Designing a nanobody against a bacterial PadR-family regulator

The surface our nanobody covers is mostly helical, with small and hydrophobic side chains bordered by charged ones. It belongs to the target, a bacterial protein containing a PadR transcription regulator N-terminal domain. Every structure and binding effect we discuss is a computational prediction, not a measurement.

Here is the target: MTLALRGPFEATLLATVAALGDGASGLDVRRVIAERTGRSYAVGGIYTGLQRLETKGFVVARTDEPRAIRGGRTRRLFSITAIGVRALDDFRHRATLSWSLPSSLTPDPA

And here is the starting nanobody: EVQLVESGGGLVQPGGSLTLSCAASGFTNSKGLMAWYRQAPGKKRELVAGIQSETTKAYDDSVKGRFTISRDNAKNSVYLQMNSLRAEDTAVYYCARFDFSRSFGFLWVWGQGTLVTVSS

Modelled complex:
């Protein structure tokens, strides 16, 4: 097993972090996946998958600012890395050629 | 309707500089990953640089130290500053934005491209 995206679930997580912008929480990732795909994954599965992406270096996590003075939970925020961007691009090429339509509906020439 | 419009391409001598610009419209999230790709004649379209934030950037090894990607979220725009240009940088440069598709997960949205020619 190489250090690559394992399959559609890891790719979905990484793509969602990429789409959300810098500092995505796991709950935001879960919400966007549910909104966009209609699939609701368990929170623990989302965080386990994000942790695997972090171990592979595809995302970095940081602890949210200390605002938990009255018992609020510290959140982990995830951001895609340069390695993650390349992994997502490589997944597009290897597993299924994902192509985006320009406004004129021209397919990717590759 | 989503659109990406590139500008700033042209003819430049080796060692010269150009700034490419890409204006995005119709997207619901201004903070998603954006990228520049390029395609030289007879070659596949290749990633040049990607950006999510000023602290989250990716570059192809052949352009590191010469190219800088940046973005202005208020203008929904991404830029590529190209310095120390070489003949092998000659290509059509495409702006790309990553987004979701309900049916197939993920897609890049592409602009029409802007030609950069580096030649004496």
């Amino acid at each position: 097993m190489t250090l690559a995206l394992r399959g559609p679930f890891e790719a979905t997580l990484l793509a969602t972090v990429a789409a959300l912008g810098d500092g995505a929480s796991g709950l935001d990732v879960r919400r966007v996946i549910a909104e966009r795909t209609g699939r609701s994954y368990a929170v623990g599965g989302i965080y386990t998958g994000l942790q695997r992406l972090e171990t592979k270096g595809f995302v970095v996590a940081r602890t949210d600012e200390p605002r938990a003075i009255r018992g609020g939970r510290t959140r982990r925020l995830f951001s895609i890395t340069a390695i993650g961007v390349r992994a997502l691009d490589d997944f597009r090429h290897r597993a299924t050629l994902s192509w985006s339509l320009p406004s004129s509906l021209t397919p990717d020439p590759a | 309707e989503v659109q990406l419009v590139e500008s700033g391409g042209g003819l430049v001598q080796p060692g010269g500089s150009l700034t490419l610009s890409c204006a995005a419209s119709g997207f619901t999230n201004s903070k998603g990953l954006m990228a520049w790709y390029r395609q030289a004649p007879g070659k596949k379209r290749e990633l040049v640089a990607g950006i999510q934030s000023e602290t989250t950037k990716a570059y192809d090894d052949s352009v590191k130290g010469r190219f800088t990607i940046s973005r202005d979220n208020a203008k929904n725009s991404v830029y590529l500053q190209m310095n120390s240009l070489r003949a092998e940088d000659t290509a059509v440069y495409y702006c790309a934005r990553f987004d979701f598709s309900r049916s197939f997960g993920f897609l890049w949205v592409w602009g029409q491209g802007t030609l950069v020619t580096v030649s004496s």

Numbering runs sequentially along each chain, with no antibody scheme. At the start, the binder's CDR1 loop meets target A18 and A19, CDR2 lies over target D22, I80 and A82, and CDR3 spreads across target A15, R36, L88 and R92. Each trial modifies the current lead, the best design so far, beginning with this one.

1. The F100Q variant is predicted to bind more weakly than the current lead. In CDR3, F100 rests against target T16, V32 and R36, and a polar amide is probably a poor substitute for that nonpolar ring. The variant cannot be placed reliably, so its contacts are unknown.

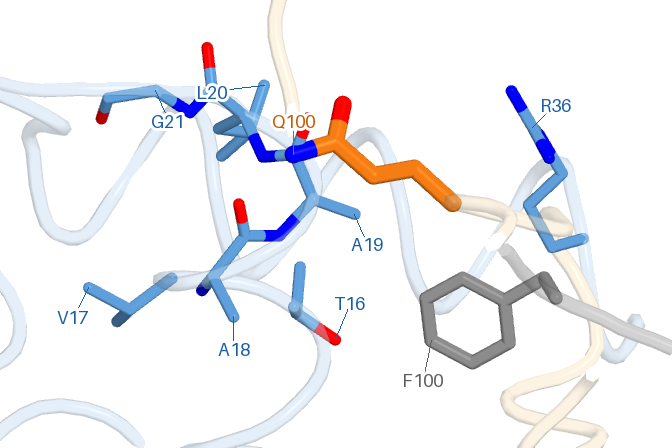
F100Q is overlaid on the earlier pose near target T16, A19 and R36, with the old side chain gray, the new one orange and target residues blue. Each close-up shows one of several predicted models, with close polar atoms joined by dashes; the description keeps to bonds found in a majority of the models.

2. With K31E+Y59F+R102L+W108Y in place, predicted binding is weaker. The first three positions only graze the target, whereas W108 in CDR3 leans on target R92. Shrinking that ring may cost contact, but with several substitutions and an uncertain pose, we cannot assign the loss.

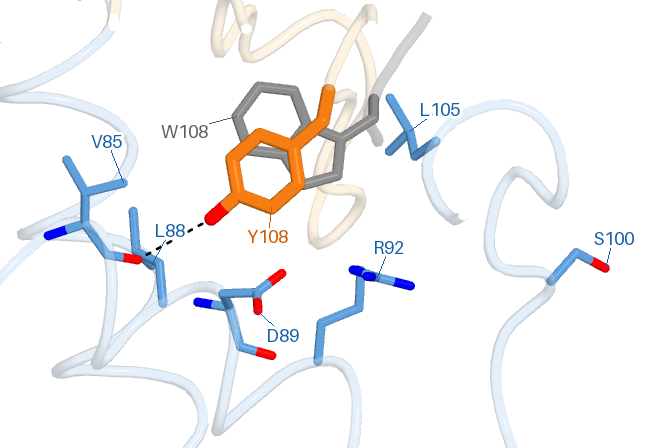
W108Y is shown with target V85, L88, D89 and R92.

3. Between the current lead and the S53G variant, the better predicted binder is the lead. In CDR2, S53 touches and hydrogen bonds to target D22. No dependable pose emerges for glycine, but it lacks the hydroxyl and may also loosen the loop.

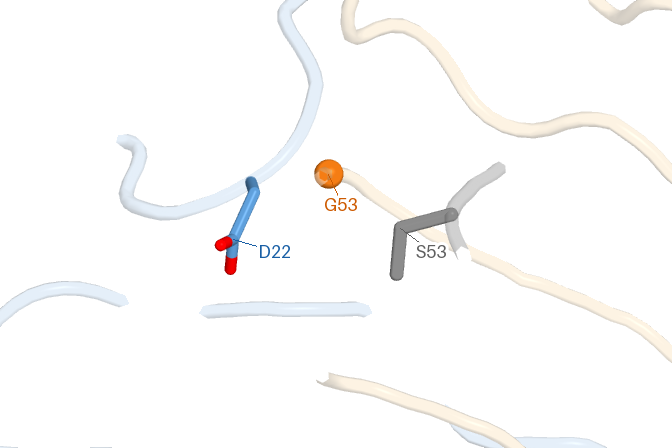
S53G is shown beside target D22.

4. Next is G32V+F100E+V109L. Predicted verdict: a loss. Binder G32 only brushes target A18 and A19, and V109 has no lasting contact. Glutamate at 100 might seem to suit target R36, but it gives up the ring's hydrophobic surface. That is a plausible cost, though the new geometry is unresolved.

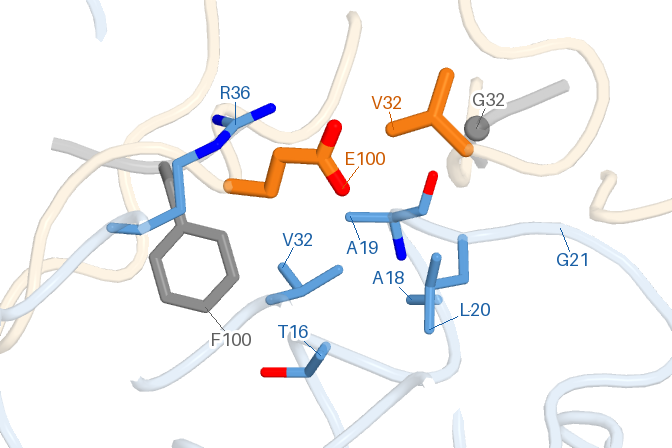
F100E and G32V are overlaid on the earlier pose near target A18, A19, V32 and R36.

5. The binder with K31S+G32F+T56K+F98W is a far weaker predicted hit. In the lead, F98 sits on target A15, A19 and L88, and T56 on target I80. Larger residues at binder positions 32 and 98 could crowd the alanine-rich helix, although we have no trustworthy pose to check.

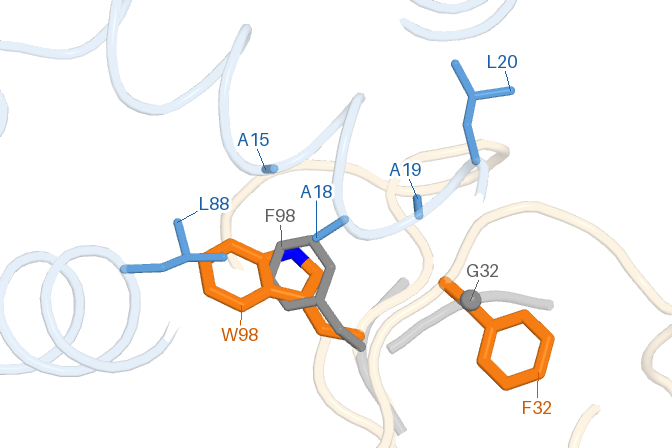
F98W and G32F are overlaid on the earlier pose near target A15, A18, A19 and L88.

6. The T55R+A58M+F106Y variant is expected to bind more strongly, and becomes the current lead. In CDR2, A58 touched target A82 and V85; the longer methionine lies along I80, T81 and A82. Previously idle position 55 reaches target R62, despite their like charges. In CDR3, Y106 keeps target A15 but leaves A11. As the pose shifts, binder Q52 gains a hydrogen bond to the target's I80 backbone and W108 gains one to target D89, while binder L33 leaves target V85. Methionine's reach may help, but no substitution is isolated.

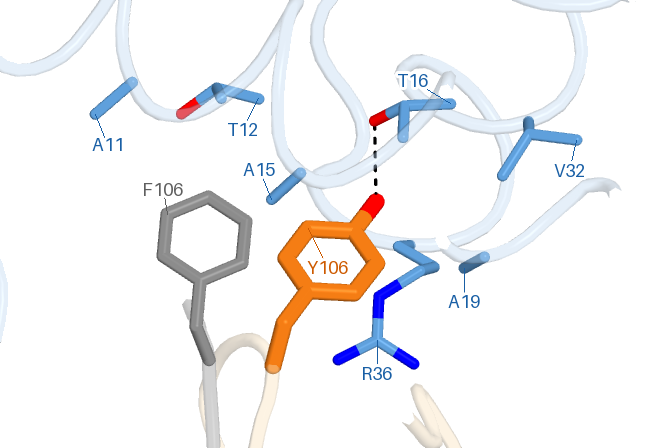
F106Y is shown with target A11, T12 and A15.

7. With Q52N+T56V+Y59V in CDR2, modelled binding is far weaker. Q52 hydrogen bonds to the target backbone at V17, A18 and I80, T56 now bonds to target D22, and Y59 skims target A82. Asparagine may be too short and valine has no hydroxyl, though the variant's placement is uncertain.

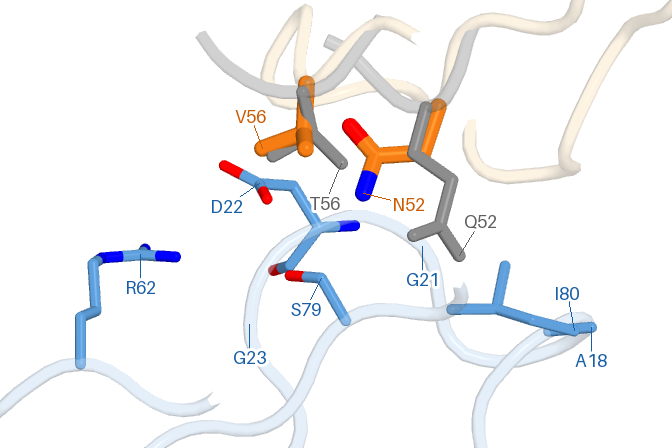
Q52N and T56V are overlaid on the earlier pose near target A18, D22 and I80.

8. Of the current lead and the M58E variant, the lead is by far the better predicted binder. The variant finds no convincing pose. Glutamate would bring a charge against target I80, T81 and A82, probably shedding water without a compensating partner.

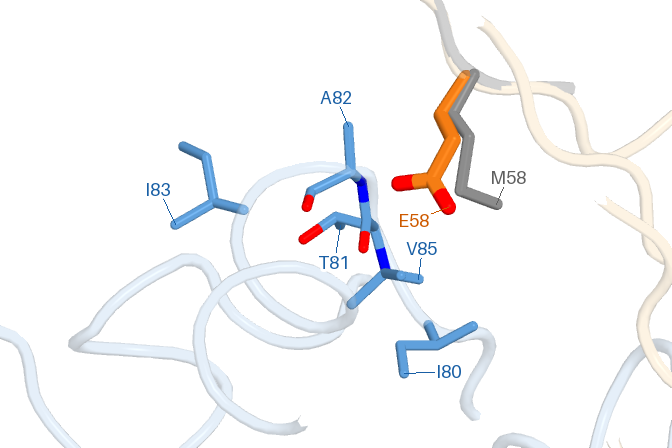
M58E is overlaid on the earlier pose near target I80, T81 and A82.

9. Now take N29V+R55D+Y59M. Computed verdict: a loss. In CDR1, valine forfeits N29's hydrogen bond to the target's A19 backbone. Aspartate might be expected to attract target R62, yet neither D55 nor M59 holds any contact. The pose moves, and binder Q52, F98 and F100 each lose some packing.

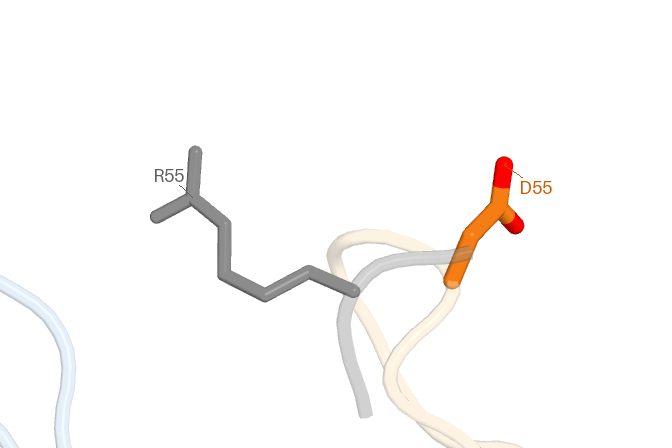
R55D is shown with the old binder overlaid on the new pose and no target residue close enough to draw.

10. The binder carrying L33I+R55W+F100W+G105Y is predicted to be a much weaker hit. In the lead, L33 pairs backbone to backbone with target A18, R55 meets target R62, and F100 and G105 lie by target R36. Added bulk and branching may not fit, but there is no reliable pose to tell us where.

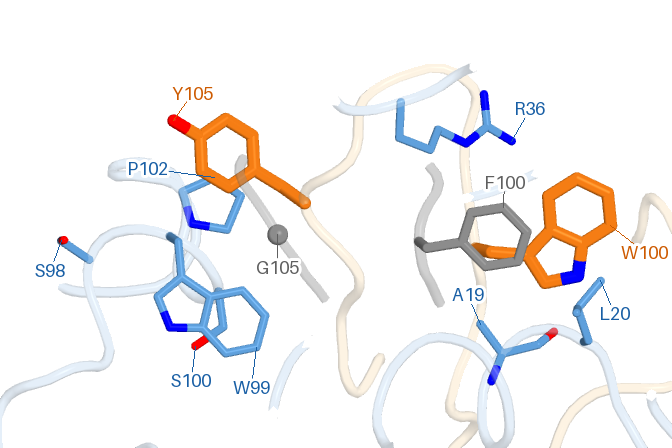
F100W and G105Y are shown with target A19, L20 and R36.

11. The R55I+T56K+F100Q variant is predicted to bind less well. Isoleucine leaves target R62, and lysine touches target D22 without threonine's hydrogen bond. Glutamine keeps target A19 but loses V32 and R36, consistent with trial 1. Binder M58 picks up target V85, while Q52 loses its bond to target A18.

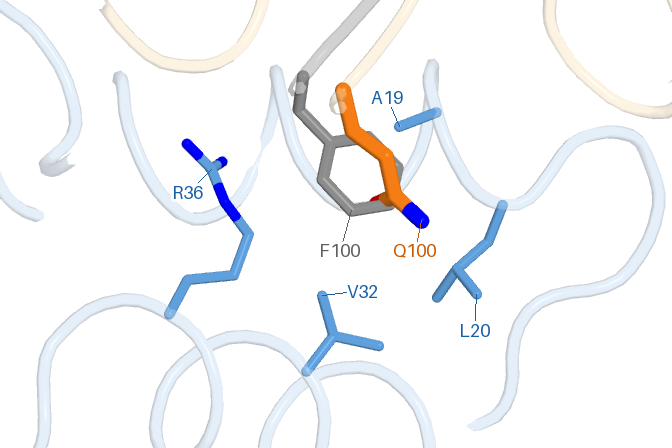
F100Q is shown with target A19, V32 and R36.

12. With T56N+F104L+Y106I in place, predicted binding is about the same, and the lead stays. Position 56 trades its hydrogen bond to target D22 for one to the I80 backbone. Position 104 gives up only a glancing touch of target R36, and isoleucine still covers target A15. The exchanges appear to balance.

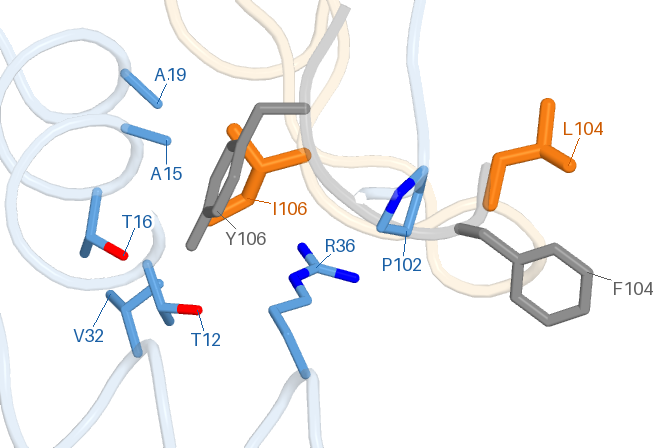
Y106I and F104L are shown with target T12, A15 and R36.

13. Comparing the current lead with S103M+Y106W+W108A, the prediction prefers the lead. M103 gains target T12, R36 and T37, and W106 adds target L88 and R92. But alanine loses W108's hydrogen bond to target D89, and the shifted binder loses bonds from L33 to target A18 and from Q52 to target I80. These losses seem to outweigh the added packing and a new salt bridge from R55 to target D22.

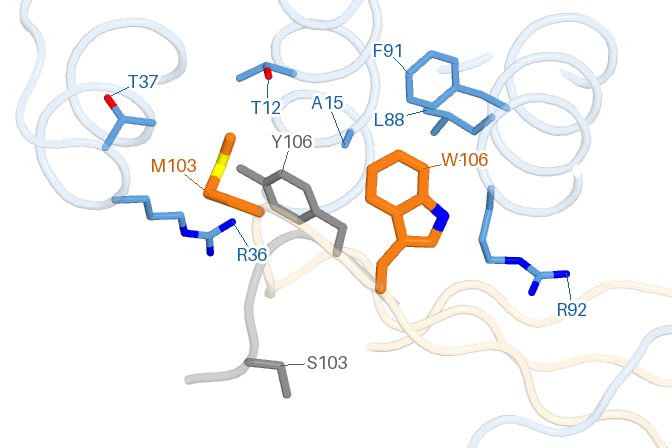
Y106W and S103M are shown with target T12, R36, T37, L88 and R92.

14. Consider G32R+L33F+F100R. Predicted verdict: a loss. F33 reaches target I80 and V85 but gives up the backbone pairing with A18. Binder R32 merely grazes target A19. R100 replaces packing against target A19, V32 and R36 with a faint touch of R36, whose positive charge may repel it.

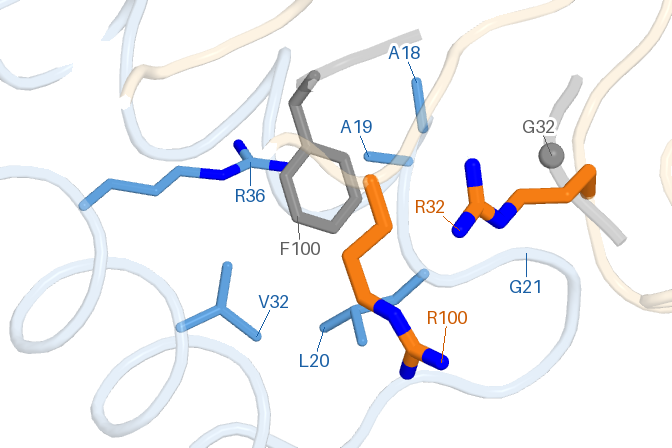
F100R and G32R are shown with target A18, A19, V32 and R36.

15. The binder with Q52F is a stronger predicted hit and becomes the current lead. Glutamine's hydrogen bonds to the target backbone disappear, and the ring lies over target A18, G21, D22 and I80. The small alanine and glycine probably leave room for a flat aromatic face. The pose shifts too: framework K44 forms a salt bridge with target D90, and Y106 bonds to the target's L88 backbone, while L33 loses its pairing with target A18 and R55 its packing against target R62.

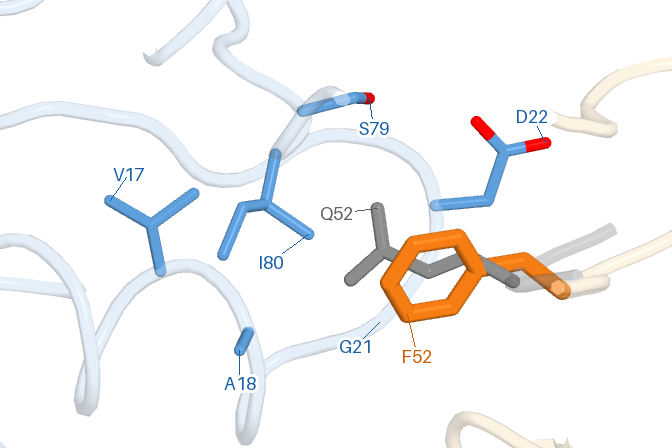
Q52F is shown with target A18, G21, D22 and I80.

16. The F100L variant is expected to bind more weakly. Leucine keeps target A19 and R36 but loses A15, T16 and a backbone hydrogen bond to R36. Binder Y106 also loses its bond to target L88. In this loop, hydrophobic character alone apparently cannot replace the ring.

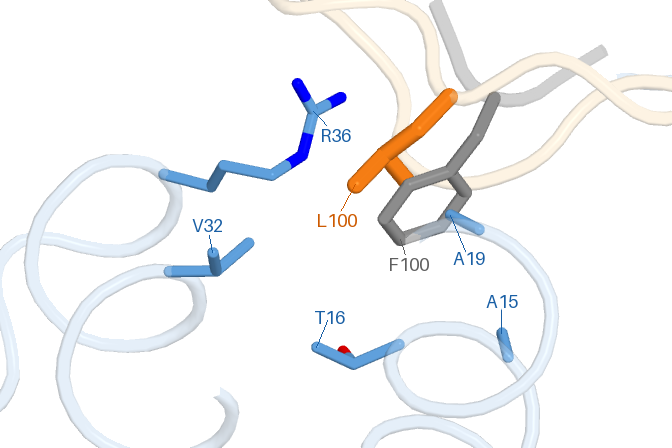
F100L is shown with target A15, T16, A19 and R36.

17. With G32A+F100L+R102G+S103A in place, predicted binding is stronger, and all four substitutions pass into the current lead. L100 touches target A15, A19 and R36. The G102 backbone now hydrogen bonds to target R36, as the S103 backbone did before, and A103 settles against target T37. Binder R55 gains a salt bridge with target D22, while A32 makes no stable contact. Since F100L alone fares worse, its companions must compensate, perhaps by removing a positive charge near target R36 and letting CDR3 sit closer.

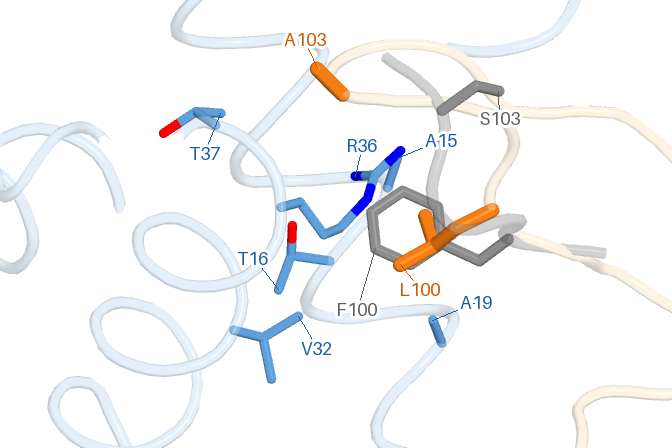
F100L and S103A are shown with target A15, A19, R36 and T37.

18. Between the current lead and Y106L, the better modelled binder is the lead. Y106 now rests on target A15, L88 and R92, hydrogen bonding to the backbone of the last two. Leucine, with neither ring nor hydroxyl, scarcely reaches R92. Isoleucine may pass in trial 12 because tyrosine has only target A15 to lose in that pose.

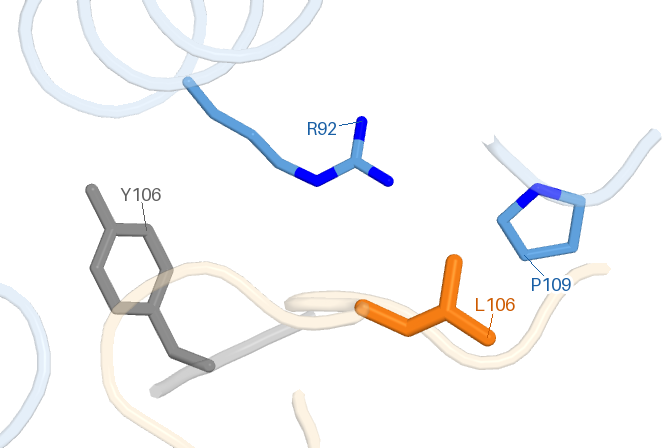
Y106L is shown near target R92 and P109, with the old binder overlaid on the new pose.

19. We turn to T56D+M58F+F98M+W108Y. Computed verdict: a large loss. D56 puts a negative charge beside target D22, and F58 loses target I80. Where F98 covered target A15, A18, A19 and L88, methionine only brushes A18. Y108 keeps a hydrogen bond to target D89 in the shifted pose. Repulsion and lost packing are both plausible causes, and we cannot separate them.

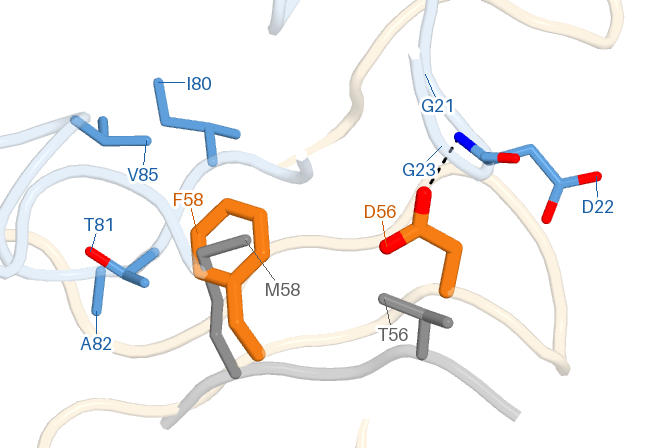
M58F and T56D are shown with target D22, I80, T81, A82 and V85.

The best design overall comes from trial 17 and carries G32A+Q52F+T55R+A58M+F100L+R102G+S103A+F106Y. It is predicted to bind far better than the starting nanobody, with a confidently modelled interface.

Here is its sequence: EVQLVESGGGLVQPGGSLTLSCAASGFTNSKALMAWYRQAPGKKRELVAGIFSERTKMYDDSVKGRFTISRDNAKNSVYLQMNSLRAEDTAVYYCARFDLSGAFGYLWVWGQGTLVTVSS

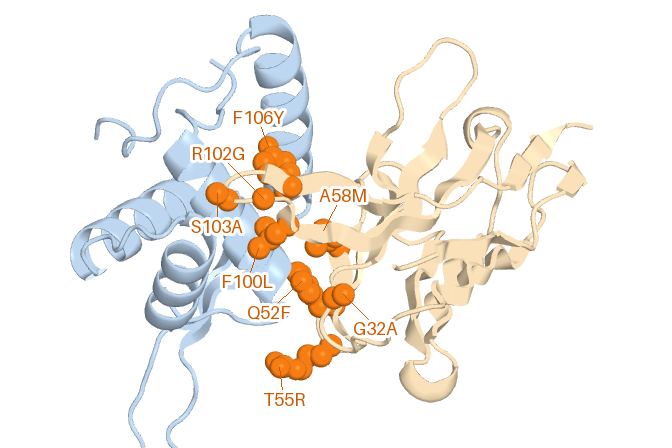
The whole final complex has the target in pale blue, the binder in pale orange and side chains that differ from the start as orange spheres.

So what does this target want? The predictions favor hydrophobic cover from both CDR2 and CDR3: an aromatic ring at binder position 52 over target A18 and G21, methionine at 58 along target I80 to A82, and phenylalanine at 98 over the target's alanines and L88, though position 98 is never tested alone. Binder position 100 does best with phenylalanine, or with leucine in a design that also has small residues at 102 and 103.

Around that core, they favor specific polar partners. Binder S53, R55 and T56 surround target D22, tyrosine at 106 reaches the target backbone at L88 and R92, and binder Y37 and W108 hydrogen bond to target D89. Framework K44 and D60 pair with target D90 and R86.

They argue against a negative charge at binder position 58, polar or charged side chains at 100, and removing the serine at 53. More tentatively, since the evidence comes from combined substitutions, they also discourage a negative charge beside target D22 and bulky residues at binder positions 32 and 105.